Client: The target is an Asp23/Gls24 family envelope stress response protein from Saccharopolyspora.

Target sequence: MTAAATKPEESASDEALEERGDLHINRSVLRKIAEHAADVDPGSARSGRKHAAGAEISGPDDALRVRLTVALRYPNPVRDTVASMRERVEAELSRIAGCTVRSIDVTVSGLVPPAAAPRVE

Starting binder: QYNLELYEHLSVAAQILVLIGRKEKEKGEKATMEELLDILRDVIKFNPNKDEEGPADLAIDLHNEFAEQLSKRYGISEKEFKRRGKRMIRKIFQ

Modelled complex:
């Protein structure tokens, strides 16, 4: 017997509740959140429109799957940068959209060296 | 003027919804475009981005997503809501 004086759970669908009072964040915006989070990492090679992160988002809001493609600055430690990017993406999806990430698969598309001055070795 | 510290544990989207609900409960009628914009401004200012590069662009994208949904629900011009929101957001990040 329910003693908490809460109203009974309605049989209304979660979709109907979302329409009444929820702001749904489309996958296209979740993708942008993830891409932005990766792009602002100090290890990202993103420069203007060049080398911007790409993201794909799937799964339910409480168990998102993120496929992230990034270009990284060289010679920064790849494993540390990837770990940092994962943390940023998880944090921003949670902070902005209230989403929980199940997994992030990171593909490094390239390593971008610093601009070199002309020189003889 | 809402005490956003009471809602700091909620996501940005959830904070917006709670504040709209409180505004409408207080006035007994639907929020106007001005009131929706005020709420969005307050939430954005309360939740500063961690990064200085391009914070306005992401905030504008989020606003546009919310503007599409809220304009349908409230019967207000989506184009005008987006335009005013973009101006508002850019001013915040000046």
């Amino acid at each position: 017997m329910t003693a908490a004086a809460t109203k009974p759970e309605e049989s209304a669908s979660d979709e109907a509740l979302e329409e009444r009072g929820d702001l749904h964040i489309n996958r296209s915006v979740l993708r942008k959140i993830a891409e932005h989070a990766a792009d602002v990492d100090p290890g990202s090679a993103r420069s203007g429109r060049k080398h911007a992160a790409g993201a794909e988002i799937s799964g339910p809001d409480d168990a998102l799957r993120v496929r992230l493609t990034v270009a990284l600055r060289y010679p920064n430690p790849v494993r540390d940068t990837v770990a940092s990017m994962r943390e940023r993406v998880e944090a921003e999806l949670s902070r902005i959209a209230g989403c929980t990430v199940r997994s992030i698969d990171v593909t490094v598309s390239g390593l971008v060296p610093p601009a070199a001055a002309p020189r003889v070795e | 003027q809402y005490n956003l510290e009471l809602y700091e544990h909620l996501s940005v989207a959830a904070q917006i919804l709670v504040l709209i609900g409180r505004k409408e409960k207080e006035k007994g009628e639907k929020a106007t475009m001005e009131e929706l914009l005020d709420i969005l401004r307050d939430v954005i200012k309360f939740n500063p981005n961690k990064d200085e590069e391009g914070p306005a662009d992401l905030a504008i994208d989020l606003h546009n997503e919310f503007a599409e949904q809220l304009s349908k629900r409230y019967g207000i011009s989506e184009k005008e809501f987006k335009r005013r929101g973009k101006r508002m957001i850019r001013k915040i990040f000046q």

All structures and binding outcomes here are computed predictions, not measurements.

If you tried A13P and D51Y in the binder, what would you anticipate?

Consultant: A predicted decline. Binder Ala13 originally touches target Ile25 and forms a backbone hydrogen bond with Ile96, while binder Asp51 rests against target Val40. The variant has no reliable placement, and neither replacement can be singled out.

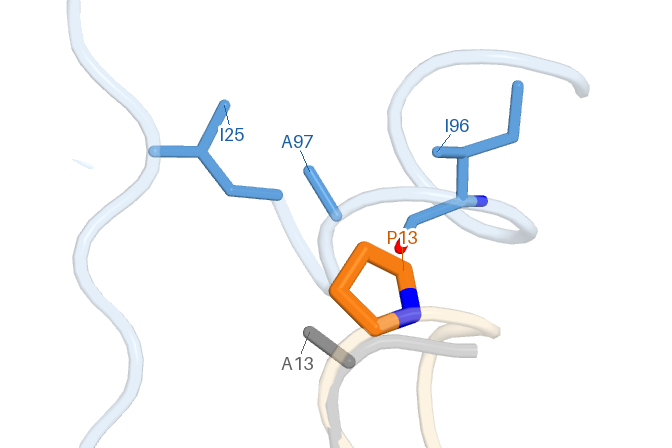
A13P overlaid on the earlier pose near target Ile25 and Ile96, with the old side chain gray, the new orange and target residues blue. Only one of the repeated predictions is pictured each time, with dashes for its possible hydrogen bonds; the text counts only contacts that most of the models share.

Client: Should S11Y, L17Y and E65T enhance or reduce affinity?

Consultant: They are expected to reduce it greatly. In the baseline, these positions meet target Ala97, Leu23 and Asn26, respectively. The tyrosines may crowd the interface, but no dependable pose shows this.

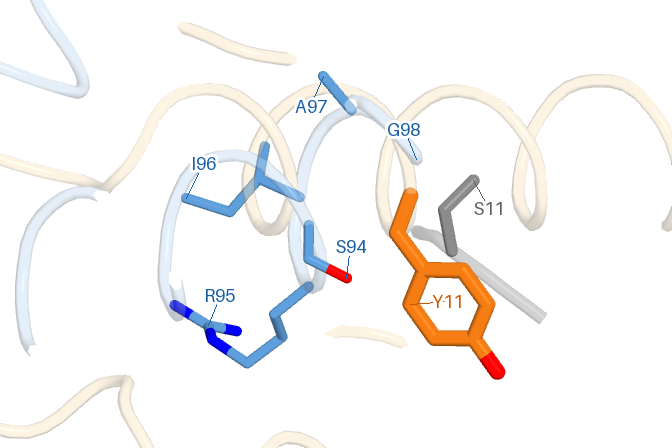
S11Y overlaid on the earlier pose near target Ala97.

Client: Do E53K and E65R favour complex formation?

Consultant: They are predicted to disfavour it. Binder Glu53 has no steady contact, whereas Glu65 hydrogen-bonds to target Asn26 and touches Val29. Reversing both charges leaves the docking uncertain.

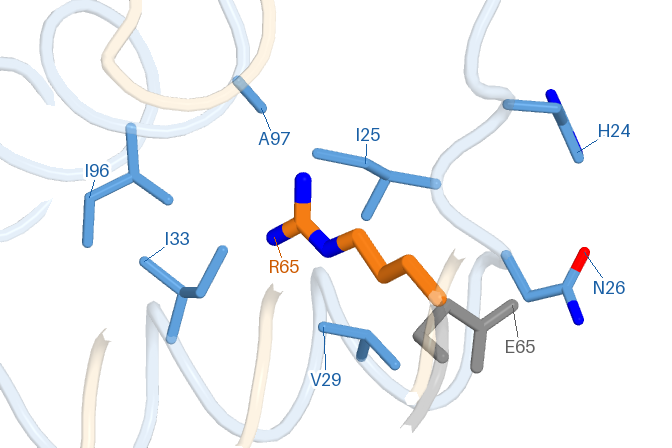
E65R overlaid on the earlier pose near target Asn26 and Val29.

Client: Is S11H predicted to improve on the baseline?

Consultant: No, it is a large setback, with no trustworthy pose. Binder Ser11 sits in a loop against target Ala97. This lone replacement suggests there is little room for a ring.

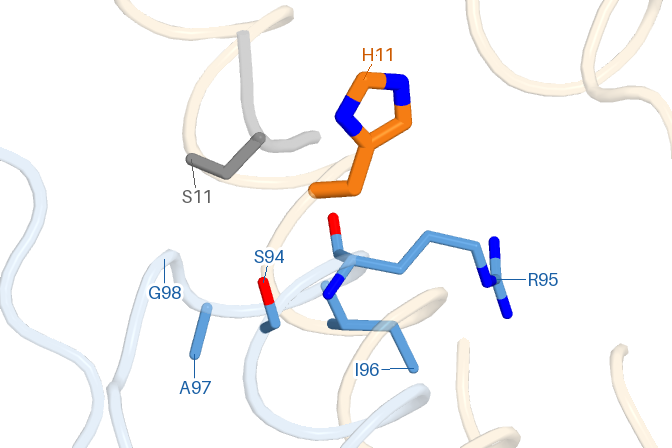
S11H overlaid on the earlier pose near target Ala97 and Gly98.

Client: Would E53S, L62H and F66Y gain or lose affinity?

Consultant: A heavy loss is predicted. On the binder's third helix, Leu62 ordinarily meets target Ile96, and Phe66 covers target Leu23 and Ile25. Polar groups may suit this greasy patch poorly, though the new contacts are unresolved.

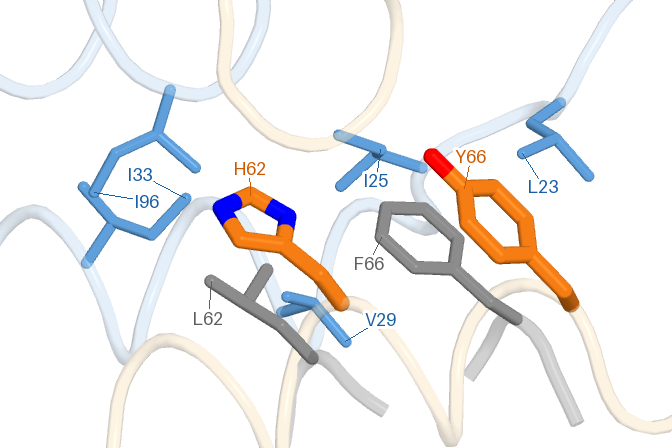
L62H and F66Y overlaid on the earlier pose near target Leu23, Ile25 and Ile96.

Client: What would you anticipate from L17K, D51A and L62V?

Consultant: Essentially no predicted change, so the baseline stays. Binder Lys17 keeps leucine's contact with target Leu23 and adds Asp22. Binder Ala51 lets go of target Val40, and the shorter Val62 only grazes target Val29 and Ile96. Gains and losses may cancel.

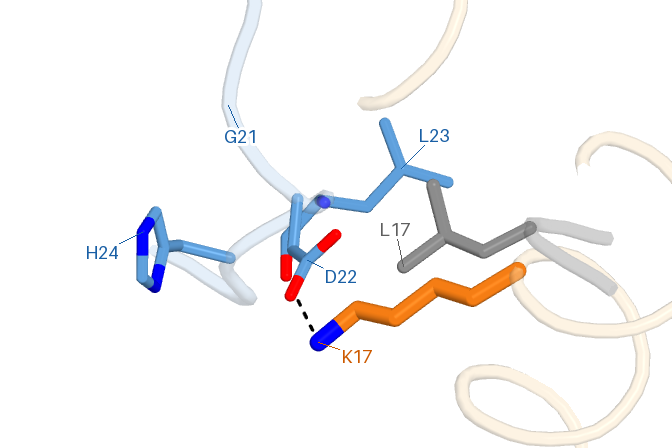
L17K beside target Asp22 and Leu23.

Client: Are S11Y and V12W affinity-enhancing or affinity-reducing?

Consultant: Strongly reducing, by prediction. Binder Val12 normally lies against target Ile96 and bonds backbone to backbone with Arg95. The variant cannot be placed reliably, and bulk at binder position 11 could alone explain that.

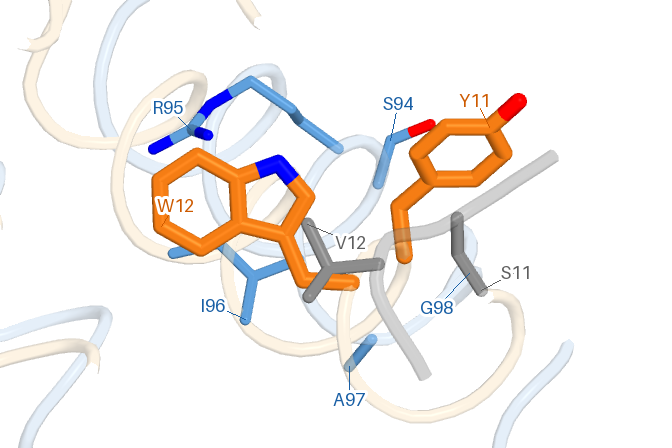
S11Y and V12W overlaid on the earlier pose near target Arg95, Ile96 and Ala97.

Client: Is complex formation favoured by A13Q and L17I?

Consultant: It is strongly disfavoured in the model. Binder Ala13 and Leu17 contact target Ile25 and Leu23, respectively. A longer polar chain or altered branching might spoil that fit, but the new arrangement is uncertain.

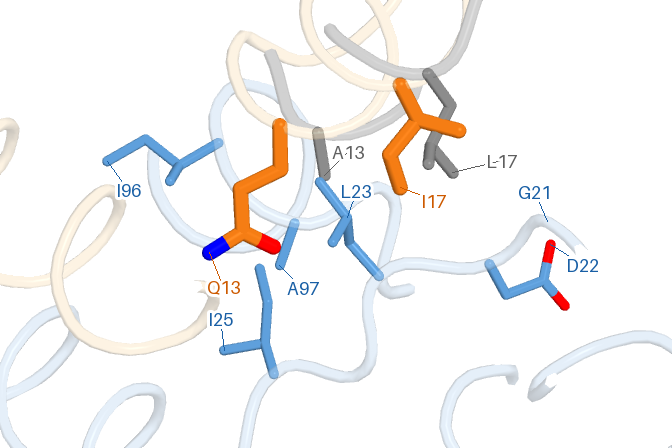
A13Q and L17I overlaid on the earlier pose near target Leu23 and Ile25.

Client: Would S11L, N47Y and L58H improve on the baseline?

Consultant: No, they are predicted to be far worse, with no settled pose. Binder Asn47 originally brushes target Arg95, and binder Leu58 nestles against target Ile33 and His36. Position 11 also grows again, so the blame cannot be divided.

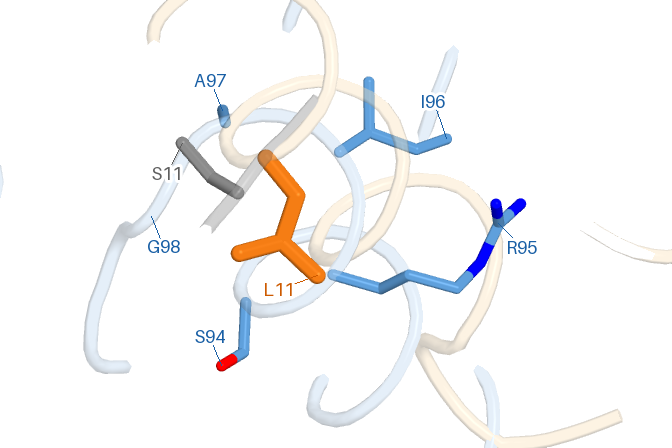
S11L overlaid on the earlier pose near target Ala97.

Client: Assess whether I16L, N47D and L58F gain or lose affinity.

Consultant: A large loss is expected. Of these binder positions, only 58 has substantial contact in the baseline. Phenylalanine may be too bulky beside target Ile33 and His36, but that is tentative given three replacements and no credible pose.

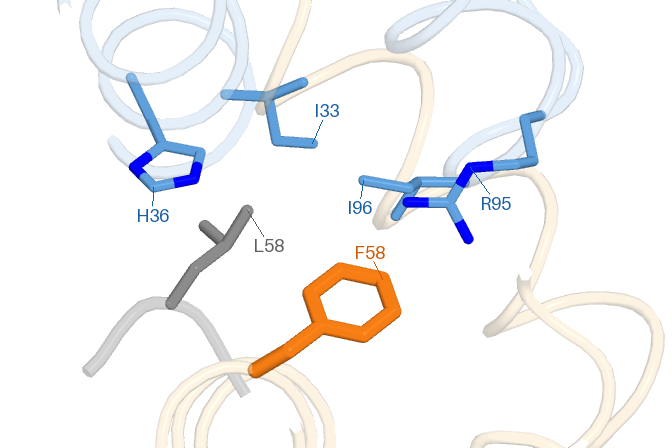
L58F overlaid on the earlier pose near target Ile33 and His36.

Client: What would you anticipate from P48F?

Consultant: A large predicted improvement, making this the new baseline. Binder Pro48 has no steady contact, but Phe48 reaches from its loop to target Ile96, plausibly burying more nonpolar surface. Binder Asn47 and Glu52 gain hydrogen bonds to target Arg95 and His36, respectively. Binder Ala13 loses its backbone bond to target Ile96 but picks up contact with Leu23.

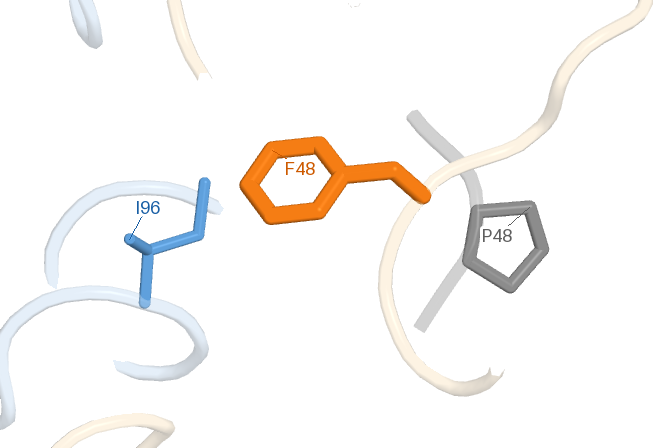
P48F beside target Ile96, with the old binder overlaid on the new pose.

Client: Should R22A, K25T and D61S enhance or reduce affinity?

Consultant: They are expected to enhance it, and all three carry forward. Binder Ser61 hydrogen-bonds to target Lys32, replacing aspartate's salt bridge. Binder position 22 has no steady contact either way, and 25 loses a faint touch on target Ala12. Binder Glu65 also loses its bond to target Asn26's backbone. These contacts do not explain the gain.

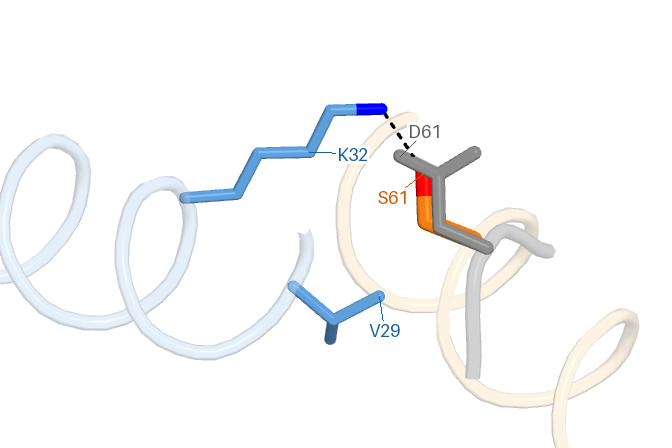
D61S beside target Val29 and Lys32.

Client: Do A13P and E65S favour complex formation?

Consultant: It is predicted to be about unaffected, so neither is kept at this step. Binder Pro13 adds target Ile25 to alanine's contact with Leu23. Binder Ser65 gives up target Asn26 and Val29 for a hydrogen bond to the His24 backbone, perhaps offsetting that addition.

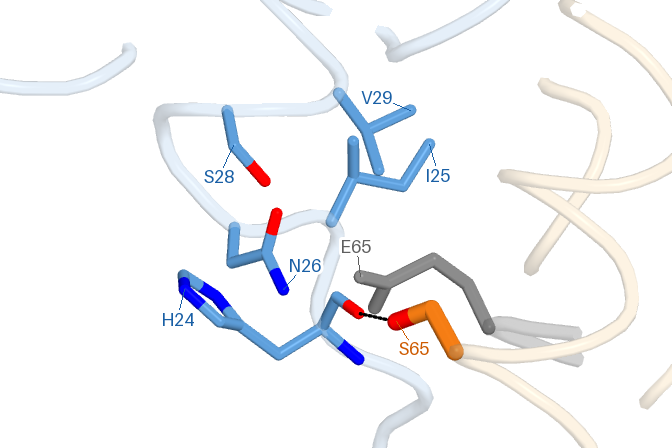
E65S beside target His24, Asn26 and Val29.

Client: Are V12I and G21A predicted to beat the baseline?

Consultant: No, they fall behind. Binder Ile12 keeps valine's packing and backbone bond with target Ile96, and binder position 21 still just skims target Arg20. The contacts offer no explanation.

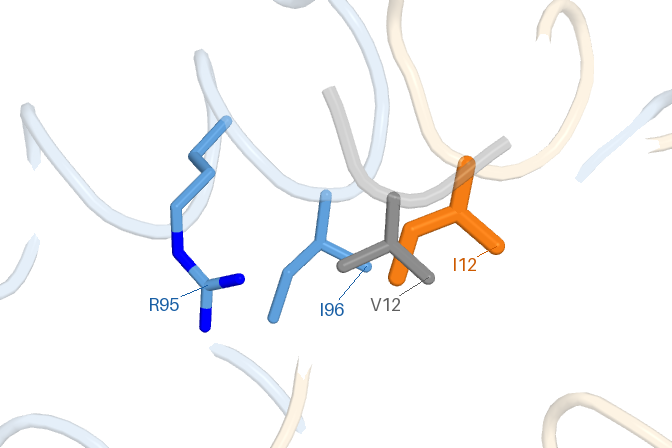
V12I beside target Arg95 and Ile96.

Client: Would A13P with P55V gain or lose affinity?

Consultant: A gain is predicted, and both join the baseline. Binder Pro13 again spans target Leu23 and Ile25, while binder Val55, like the proline it replaces, hardly reaches target His36. Binder Glu65 regains its bond to target Asn26's backbone. The extra nonpolar contact may help, but neither replacement is isolated.

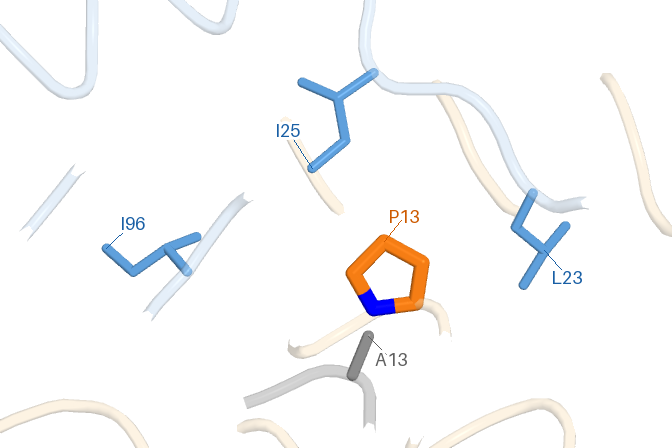
A13P beside target Leu23, Ile25 and Ile96.

Client: What would you anticipate from F48Y, V55N and F66I?

Consultant: A steep predicted decline. Binder Tyr48 still meets target Ile96 and binder Asn55 grazes target His36, but binder Ile66 loses target Ile25, keeping only Leu23. Elsewhere, packing against target Ala97 and Arg46 is lost, His36 gains contacts, and binder Val12's backbone bond shifts from target Ile96 to Arg95. Losing the ring at 66 is one possible cause.

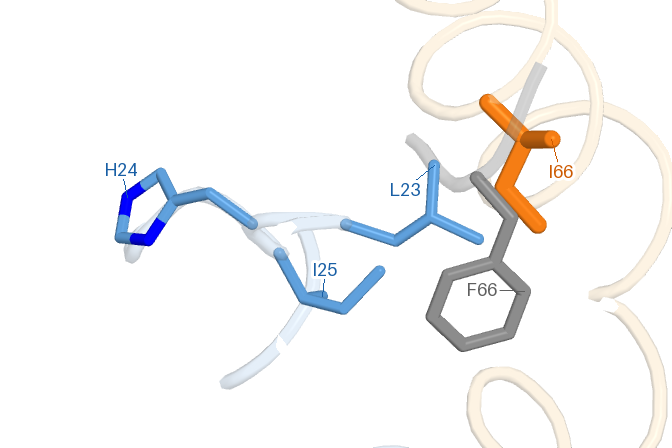
F66I beside target Leu23 and Ile25.

Client: Which design is best overall?

Consultant: The one carrying A13P, R22A, K25T, P48F, P55V and D61S, predicted to be far better than the start, with a confidently modelled interface: QYNLELYEHLSVPAQILVLIGAKETEKGEKATMEELLDILRDVIKFNFNKDEEGVADLAISLHNEFAEQLSKRYGISEKEFKRRGKRMIRKIFQ

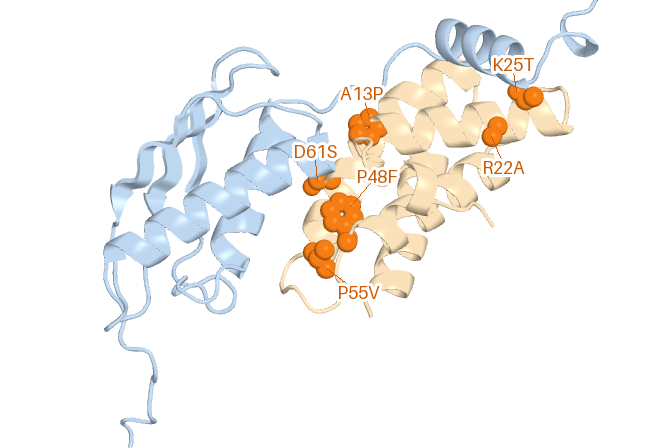
The final complex, with the target pale blue, the binder pale orange and side chains that differ from the start as orange spheres.

Client: What does this target want from a binder?

Consultant: The predictions favour nonpolar cover for target Leu23, Ile25 and Ile96, supplied by binder Val12, Pro13, Leu17, Phe48, Leu62 and Phe66. Phe48 has the clearest individual support. Binder Leu58 extends that cover to target Ile33 and His36.

Around this core, they favour polar partners: binder Ser61 and Glu65 hydrogen-bond to target Lys32 and Asn26, while binder Glu24 and Glu53 form salt bridges with target Arg20 and Arg46.

They also favour keeping binder position 11 small. Less certainly, because those replacements come in groups, they argue against rings at 58, histidine at 62, arginine at 65 and giving up Phe66.